Editing a minibinder against a Rhodobacterales phosphatase

The starting design is a helical minibinder of 68 residues that sits against serine/threonine-protein phosphatase 2 from Rhodobacterales. All structures and binding outcomes here are computed predictions, not laboratory measurements.

Target: MLSSLLKRFNRPAAFSTPDPNTPVCIIGDVHGCIAQLEKMLFQVPQDHRVILVGDYVDRGEHSAEVLRLVSERSDFTCLKGNHEQMLLKFLNDPTSHGPRWLRYGGLQTLSSFGVRGVRSEMNDAELQDCRDRLEDVMGQDMRRWLEQLPTSDLSGNVLVTHAGADPNVPVDQQKEETLIWGHPSFQKSDRSDGVWVVHGHTIVDAPSAKRGRIAVDTGAFATGTLSAVCLDGSEPRFVSVAH

Starting design: MFEEELEELLEKMMEKGLNLYEMEDKLEEFFKENGFEKEYQDYLENSPDPDSWESLEKFLKKFIKEHE

The two are predicted to dock like this:
Amino acid sequence: MLSSLLKRFNRPAAFSTPDPNTPVCIIGDVHGCIAQLEKMLFQVPQDHRVILVGDYVDRGEHSAEVLRLVSERSDFTCLKGNHEQMLLKFLNDPTSHGPRWLRYGGLQTLSSFGVRGVRSEMNDAELQDCRDRLEDVMGQDMRRWLEQLPTSDLSGNVLVTHAGADPNVPVDQQKEETLIWGHPSFQKSDRSDGVWVVHGHTIVDAPSAKRGRIAVDTGAFATGTLSAVCLDGSEPRFVSVAH
Amino acid sequence: MFEEELEELLEKMMEKGLNLYEMEDKLEEFFKENGFEKEYQDYLENSPDPDSWESLEKFLKKFIKEHE
Repeated sequence: MLSSLLKRFNRPAAFSTPDPNTPVCIIGDVHGCIAQLEKMLFQVPQDHRVILVGDYVDRGEHSAEVLRLVSERSDFTCLKGNHEQMLLKFLNDPTSHGPRWLRYGGLQTLSSFGVRGVRSEMNDAELQDCRDRLEDVMGQDMRRWLEQLPTSDLSGNVLVTHAGADPNVPVDQQKEETLIWGHPSFQKSDRSDGVWVVHGHTIVDAPSAKRGRIAVDTGAFATGTLSAVCLDGSEPRFVSVAH
Repeated sequence: MFEEELEELLEKMMEKGLNLYEMEDKLEEFFKENGFEKEYQDYLENSPDPDSWESLEKFLKKFIKEHE
């Protein structure tokens, strides 16, 4: 019975080769892995536009450095991940959102910004003080950059999101929360419109392209491996770098 | 019954359009009320990606099988 709620039967859809309007390199969840990100960017072909799927912060050690790097590159398309949303929720209302964010790896983000003396079990006053210190060091330009992150990028037959898409909803009608947090049918029902969805969020052992989905999150913060896919109208080409 | 009650809870939350972030409090309460608070907290703390549908589904399938 549980699986019937989360399961969908779907007819196989025909998928042409992923063919964006211009060559792209789509990089999976970084989670503070600055060394792997720098290695990956060195390997990106010069004629490829860089898209990052989100989750720049939390879990890994160098979130502040990752944010500074990607936010200074106006040639990058940086999508919003659920960890950027959690960070913004903490900044806006730390007592309501702080405990969950800290459990999901926010302590590492705080540390990367030099906010010390924090614990996963802080009271309301401590959470508010922690938020104030983070906001001061992060600065308003970075906060605005995070607030303005797009949730998708569509090019040719390729849709890039952080967490996939609802397979039964047209690409231009997707809810932002679906694109950031995922949808239970995403892995179970194929899209019928021939659009490939490139995504992170769900950790996979190796990047893959199948049945309209391209998964690029190889869990860099835990495995040491950051992965990407390059798309130029030919067969997808996967790139992985180790720390 | 646990599986059926959980499925009904999930259906209600999805009908409201909640994402996993919004659902977490309700899931925590459900597991607590059924005597499994520790198991749910262990999942949240030890999973590499507890904020995905795929991770949650894997946990729920394993949990139900182990507690049949």

The binder's second helix sets Tyr21, Glu24 and Asp25 around target Arg100. A binder loop reaches target His201 and Ile203, and binder Trp53, in the fourth helix, rests on target Gly182, His183 and Pro184. Each design below edits the working design, the best binder so far.

1. Does changing proline 48 to leucine and aspartate 49 to glutamate leave affinity intact? Result: predicted affinity actually increases, and both edits are kept. Leu48 trades a backbone hydrogen bond to target Arg59 for contact with target Ile203 and Phe221, while Glu49 still bonds to the Ile203 backbone. Covering this nonpolar patch may explain the gain.

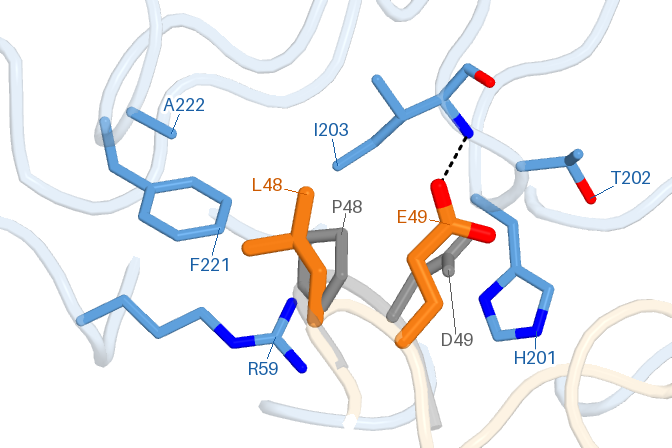
Proline 48 to leucine and aspartate 49 to glutamate near target Ile203 and Phe221, with old side chains gray, new ones orange and target residues blue. These views use one predicted model apiece and draw its polar contacts as dashes; the text goes by what most predictions agree on, which may be fewer bonds.

2. Does changing tyrosine 21 to leucine and glutamate 57 to isoleucine strengthen or weaken the complex? Result: neither, in the prediction, so the working design stands. Leu21 keeps only target Arg100 and Trp181 as partners, and Ile57 loses the salt bridge to target Lys188. The contacts do not explain why these losses are tolerated.

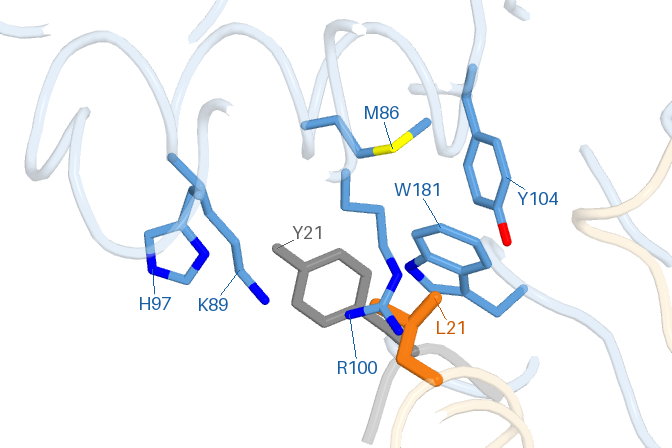
Tyrosine 21 to leucine near target Arg100 and Trp181.

3. How does a design with glutamate 49 to asparagine, aspartate 51 to isoleucine and glutamate 54 to glutamine compare? Result: it is predicted to outperform the working design, and replaces it. Ile51 gives up polar bonds to target Arg59, Asn82 and His83 and lies against target Tyr104 and Trp181, whose rings plausibly suit a nonpolar neighbor. Asn49 bonds to the backbone of target His201, and Gln54 stays against target Thr202.

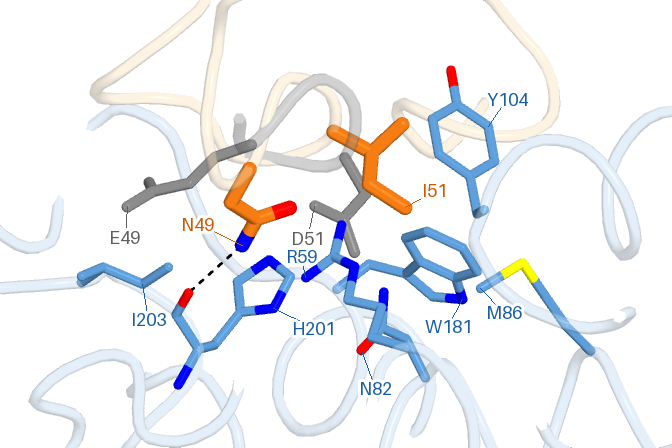
Aspartate 51 to isoleucine and glutamate 49 to asparagine near target Tyr104, Trp181 and His201.

4. With leucine 48 to threonine and glutamine 54 to alanine, would the binder lose grip? Result: yes, its predicted grip loosens, and neither edit is kept. Thr48 reaches target Ile203 and Phe221 but offers less nonpolar surface, while Ala54 only grazes target Thr202. Either could be responsible.

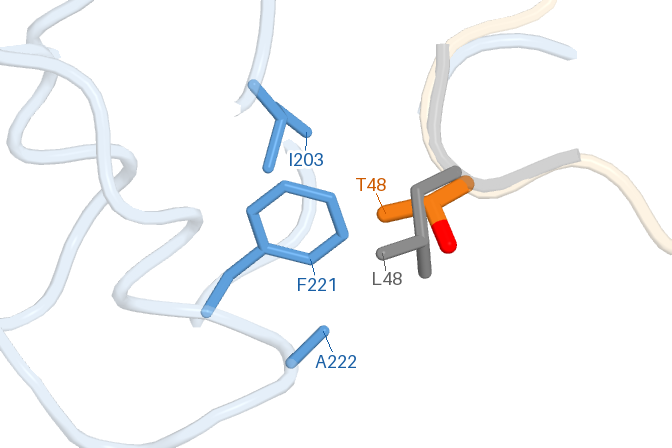
Leucine 48 to threonine near target Ile203 and Phe221.

5. Does affinity survive isoleucine 51 to phenylalanine, serine 52 to threonine and tryptophan 53 to alanine? Result: no, predicted affinity drops sharply, and the edits are discarded. Phe51 and Thr52 gain contacts, but Ala53 leaves target Gly182, His183 and Pro184 nearly bare. The binder shifts, and its Glu24 loses the salt bridge to target Arg103. The missing ring or crowding at position 51 may be the cause.

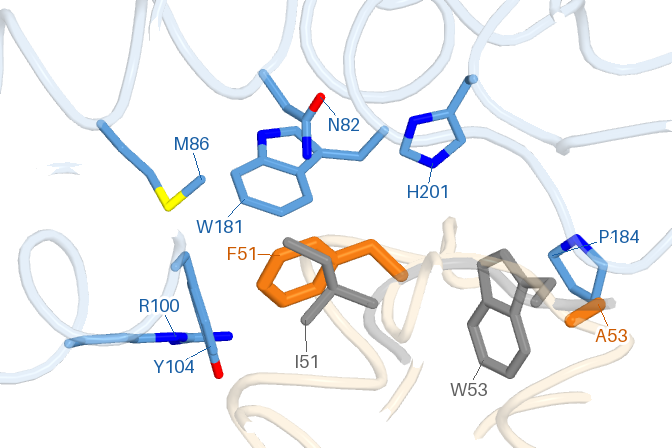
Isoleucine 51 to phenylalanine and tryptophan 53 to alanine near target Tyr104, Trp181 and Pro184.

6. Does returning isoleucine 51 to aspartate and glutamine 54 to glutamate strengthen or weaken the complex? Result: it weakens the modelled complex, so the working design stays. Asp51 regains its bonds to target Arg59, Asn82 and His83, and Glu54 its bond to target Thr202. These may not repay the cost of stripping water from charged groups.

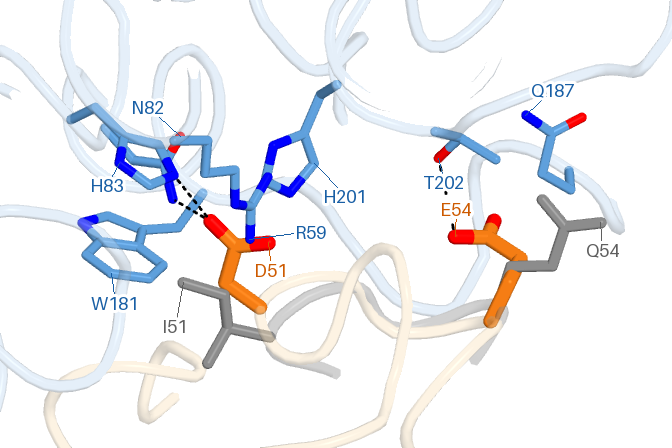
Isoleucine 51 to aspartate and glutamine 54 to glutamate near target Arg59, His83 and Thr202.

7. How does the binder fare with aspartate 25 to leucine and tryptophan 53 to glutamine? Result: it is predicted to fall far short of the working design, and is dropped. No reliable placement emerges, perhaps because the edits remove both a salt bridge to target Arg100 and the ring covering target Pro184.

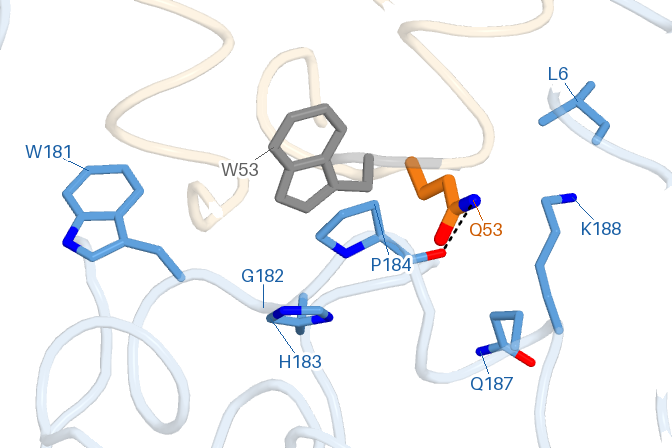
Tryptophan 53 to glutamine, shown with target Gly182, His183 and Pro184.

8. Would glutamate 24 to proline, tryptophan 53 to phenylalanine and glutamine 54 to tryptophan loosen the grip? Result: yes, the predicted grip loosens greatly, and none is kept. Phe53 and Trp54 retain their predecessors' partners, but Pro24 loses salt bridges to target Arg100 and Arg103 and a hydrogen bond to target Tyr104. Proline also disrupts helices, making it the likeliest cause.

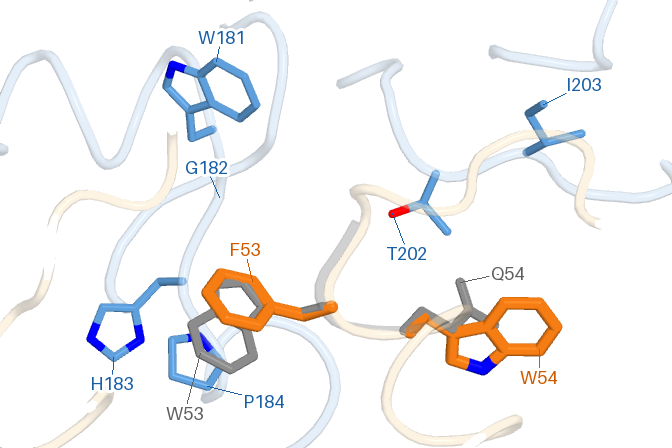
Tryptophan 53 to phenylalanine and glutamine 54 to tryptophan near target Pro184 and Thr202.

9. Is affinity preserved after methionine 14 to tyrosine, glutamine 41 to glutamate and tryptophan 53 to phenylalanine? Result: predicted affinity rises, and all three carry forward. Tyr14 rests on target Pro184, which methionine only brushed, Phe53 covers the same residues as tryptophan, and Glu41 just reaches target Arg103. A second ring against Pro184 may help, though no edit is isolated.

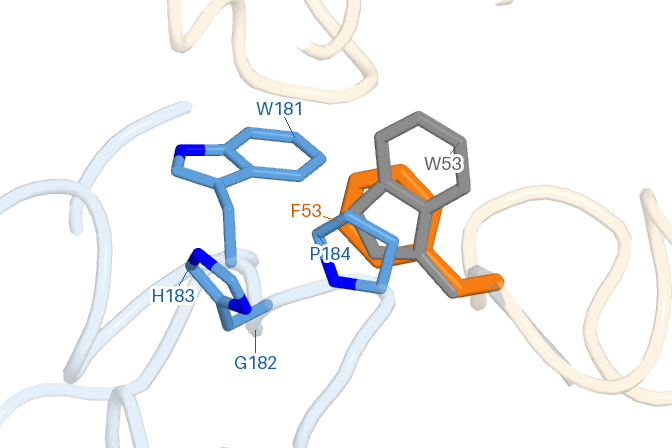
Tryptophan 53 to phenylalanine near target Gly182, His183 and Pro184.

10. Do leucine 20 to proline and serine 55 to glycine make the complex stronger or weaker? Result: stronger, as modelled, and this becomes the working design. Leu20 only skimmed target Trp181, and neither new residue holds a steady contact. The contacts leave the gain unexplained, although both edits could alter backbone shape.

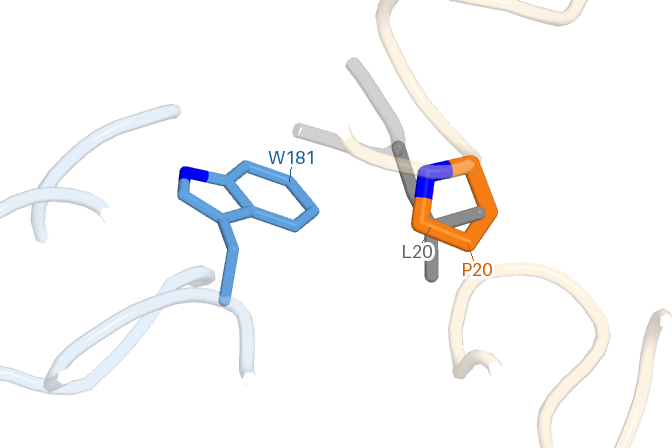
Leucine 20 to proline near target Trp181.

11. How does a design with glutamate 5 to alanine and tyrosine 21 to phenylalanine measure up? Result: it is predicted to match the working design, which stays. Position 5 has no steady contact before or after. Phe21 keeps tyrosine's contacts with target Met86, Arg100, Tyr104 and Trp181, so the hydroxyl appears dispensable.

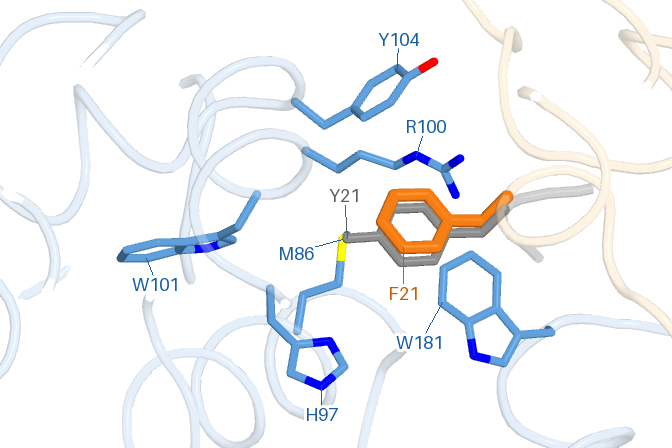
Tyrosine 21 to phenylalanine near target Met86, Arg100 and Trp181.

12. Would leucine 48 to valine and phenylalanine 53 to serine cost the binder grip? Result: yes, the predicted loss is large, and both are rejected. The binder finds no dependable position. Valine shortens the side chain facing target Ile203, and small, polar serine probably cannot replace the ring on target Pro184.

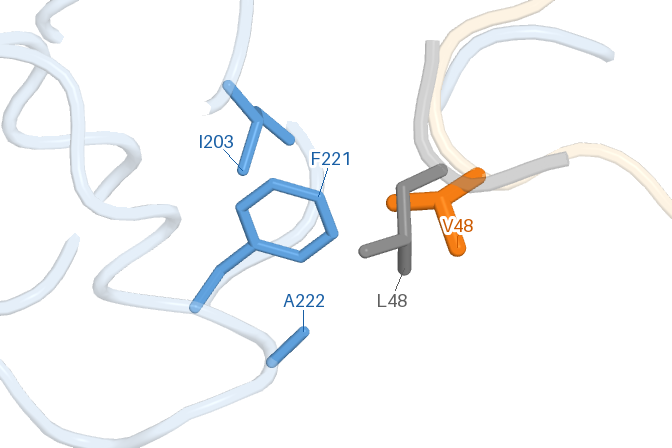
Leucine 48 to valine, shown with target Ile203 and Phe221.

13. Does affinity hold with tyrosine 21 to arginine, leucine 44 to phenylalanine and phenylalanine 53 to proline? Result: no, predicted affinity falls steeply, and the working design stands. The placement is too uncertain to read new contacts. Plausible causes include losing two interface rings, putting a positive charge near target Arg100 and introducing proline into the fourth helix.

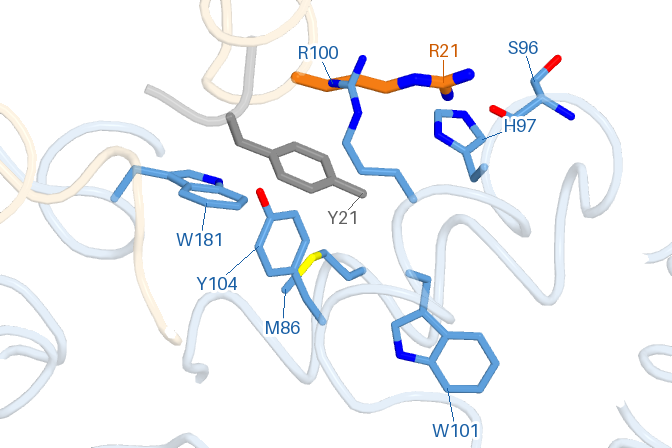
Tyrosine 21 to arginine, laid onto the earlier design's pose, near target Arg100 and Trp181.

14. Do asparagine 19 to leucine and phenylalanine 53 to asparagine strengthen or weaken the complex? Result: they greatly weaken the predicted complex and are discarded. Leu19 still meets target Trp181, but Asn53 loses target Gly182 and His183, and binder Tyr21 slips off target Met86 and Tyr104. The lost ring again seems the likelier cause.

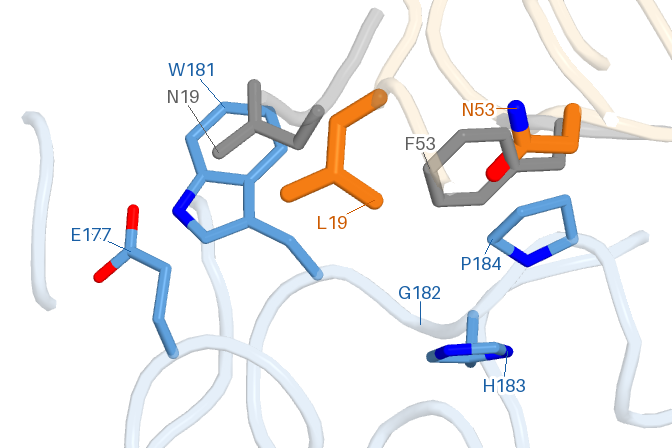
Phenylalanine 53 to asparagine and asparagine 19 to leucine near target Trp181 and Pro184.

15. How do asparagine 19 to threonine, proline 50 to alanine and glutamine 54 to glutamate affect the binder? Result: it is predicted to perform about as well as the working design, which remains. Thr19 keeps target Trp181, Ala50 largely leaves target Tyr104, and Glu54 hydrogen-bonds to target Thr202. Tolerance of Glu54 here suggests that Asp51 caused the setback in design 6.

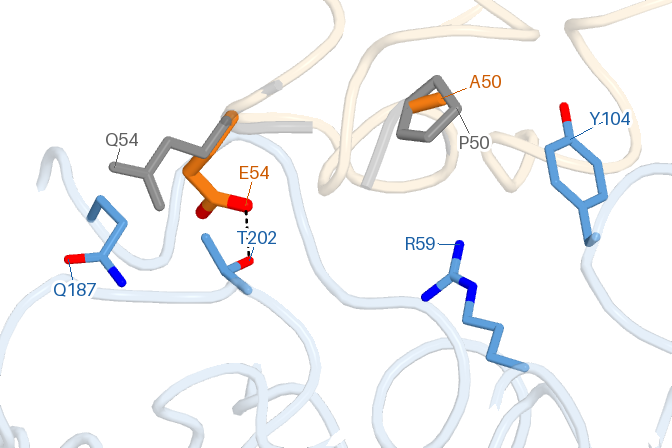
Glutamine 54 to glutamate and proline 50 to alanine near target Tyr104 and Thr202.

16. With tyrosine 14 to leucine and glutamate 24 to aspartate, would the grip slacken? Result: no, the predicted grip stays about the same, and the edits are not adopted. Leu14 still covers target Pro184. Asp24 keeps its bonds to target Arg100 and Tyr104, while binder Glu28 takes over the bridge to target Arg103, possibly compensating.

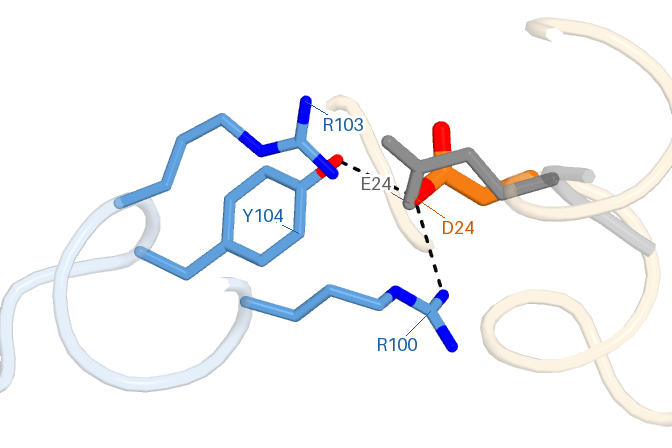
Glutamate 24 to aspartate near target Arg100, Arg103 and Tyr104.

17. Do asparagine 19 to phenylalanine, glutamate 24 to tyrosine and isoleucine 51 to tyrosine leave affinity intact? Result: no, predicted affinity drops heavily, and none is kept. Phe19 loses target Trp181, and Tyr24 forfeits the salt bridges to target Arg100 and Arg103. Tyr51 adds a hydrogen bond to target Tyr104, apparently too little to offset the lost charge and added bulk.

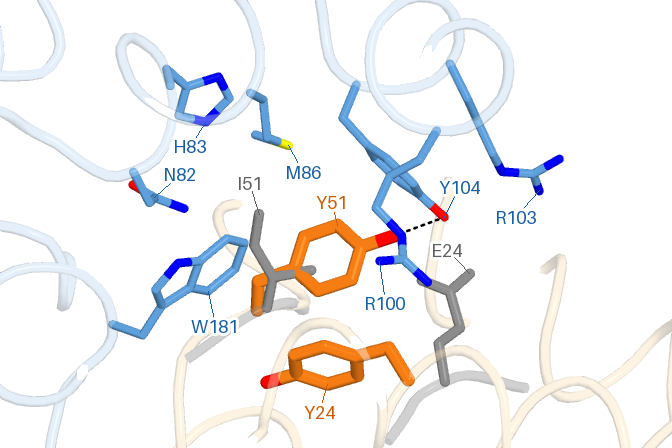
Isoleucine 51 to tyrosine and glutamate 24 to tyrosine near target Arg100, Tyr104 and Trp181.

The best overall is design 10, which also inherits from designs 1, 3 and 9. It is predicted to bind far better than the start, with a confidently modelled interface.

Final design: MFEEELEELLEKMYEKGLNPYEMEDKLEEFFKENGFEKEYEDYLENSLNPISFQGLEKFLKKFIKEHE

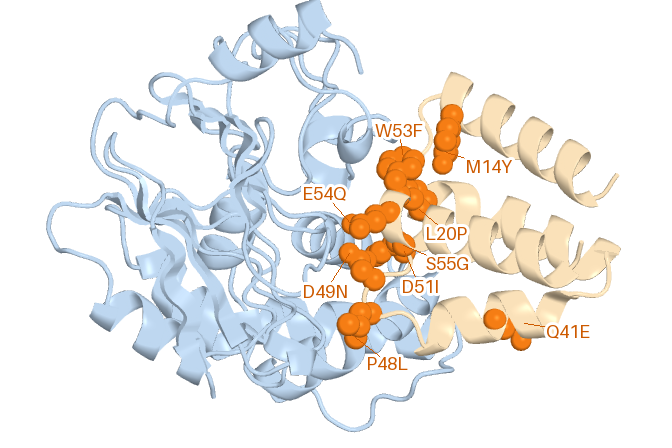
The final complex, with the target pale blue, the binder pale orange and side chains that differ from the start as orange spheres.

The predictions favor an aromatic ring at binder position 53, lying on target Gly182, His183 and Pro184. Every design without one fares far worse, though each carries other edits too. They also favor an acid at binder position 24, facing target Arg100 and Arg103, and a medium-sized nonpolar side chain at binder position 51, against target Tyr104 and Trp181. Binder Leu48 appears to suit target Ile203, while binder positions 14 and 21 tolerate either a ring or leucine.

They disfavor proline or tyrosine in place of the acid at 24, and probably aspartate or a bulky ring at 51, even when these add contacts.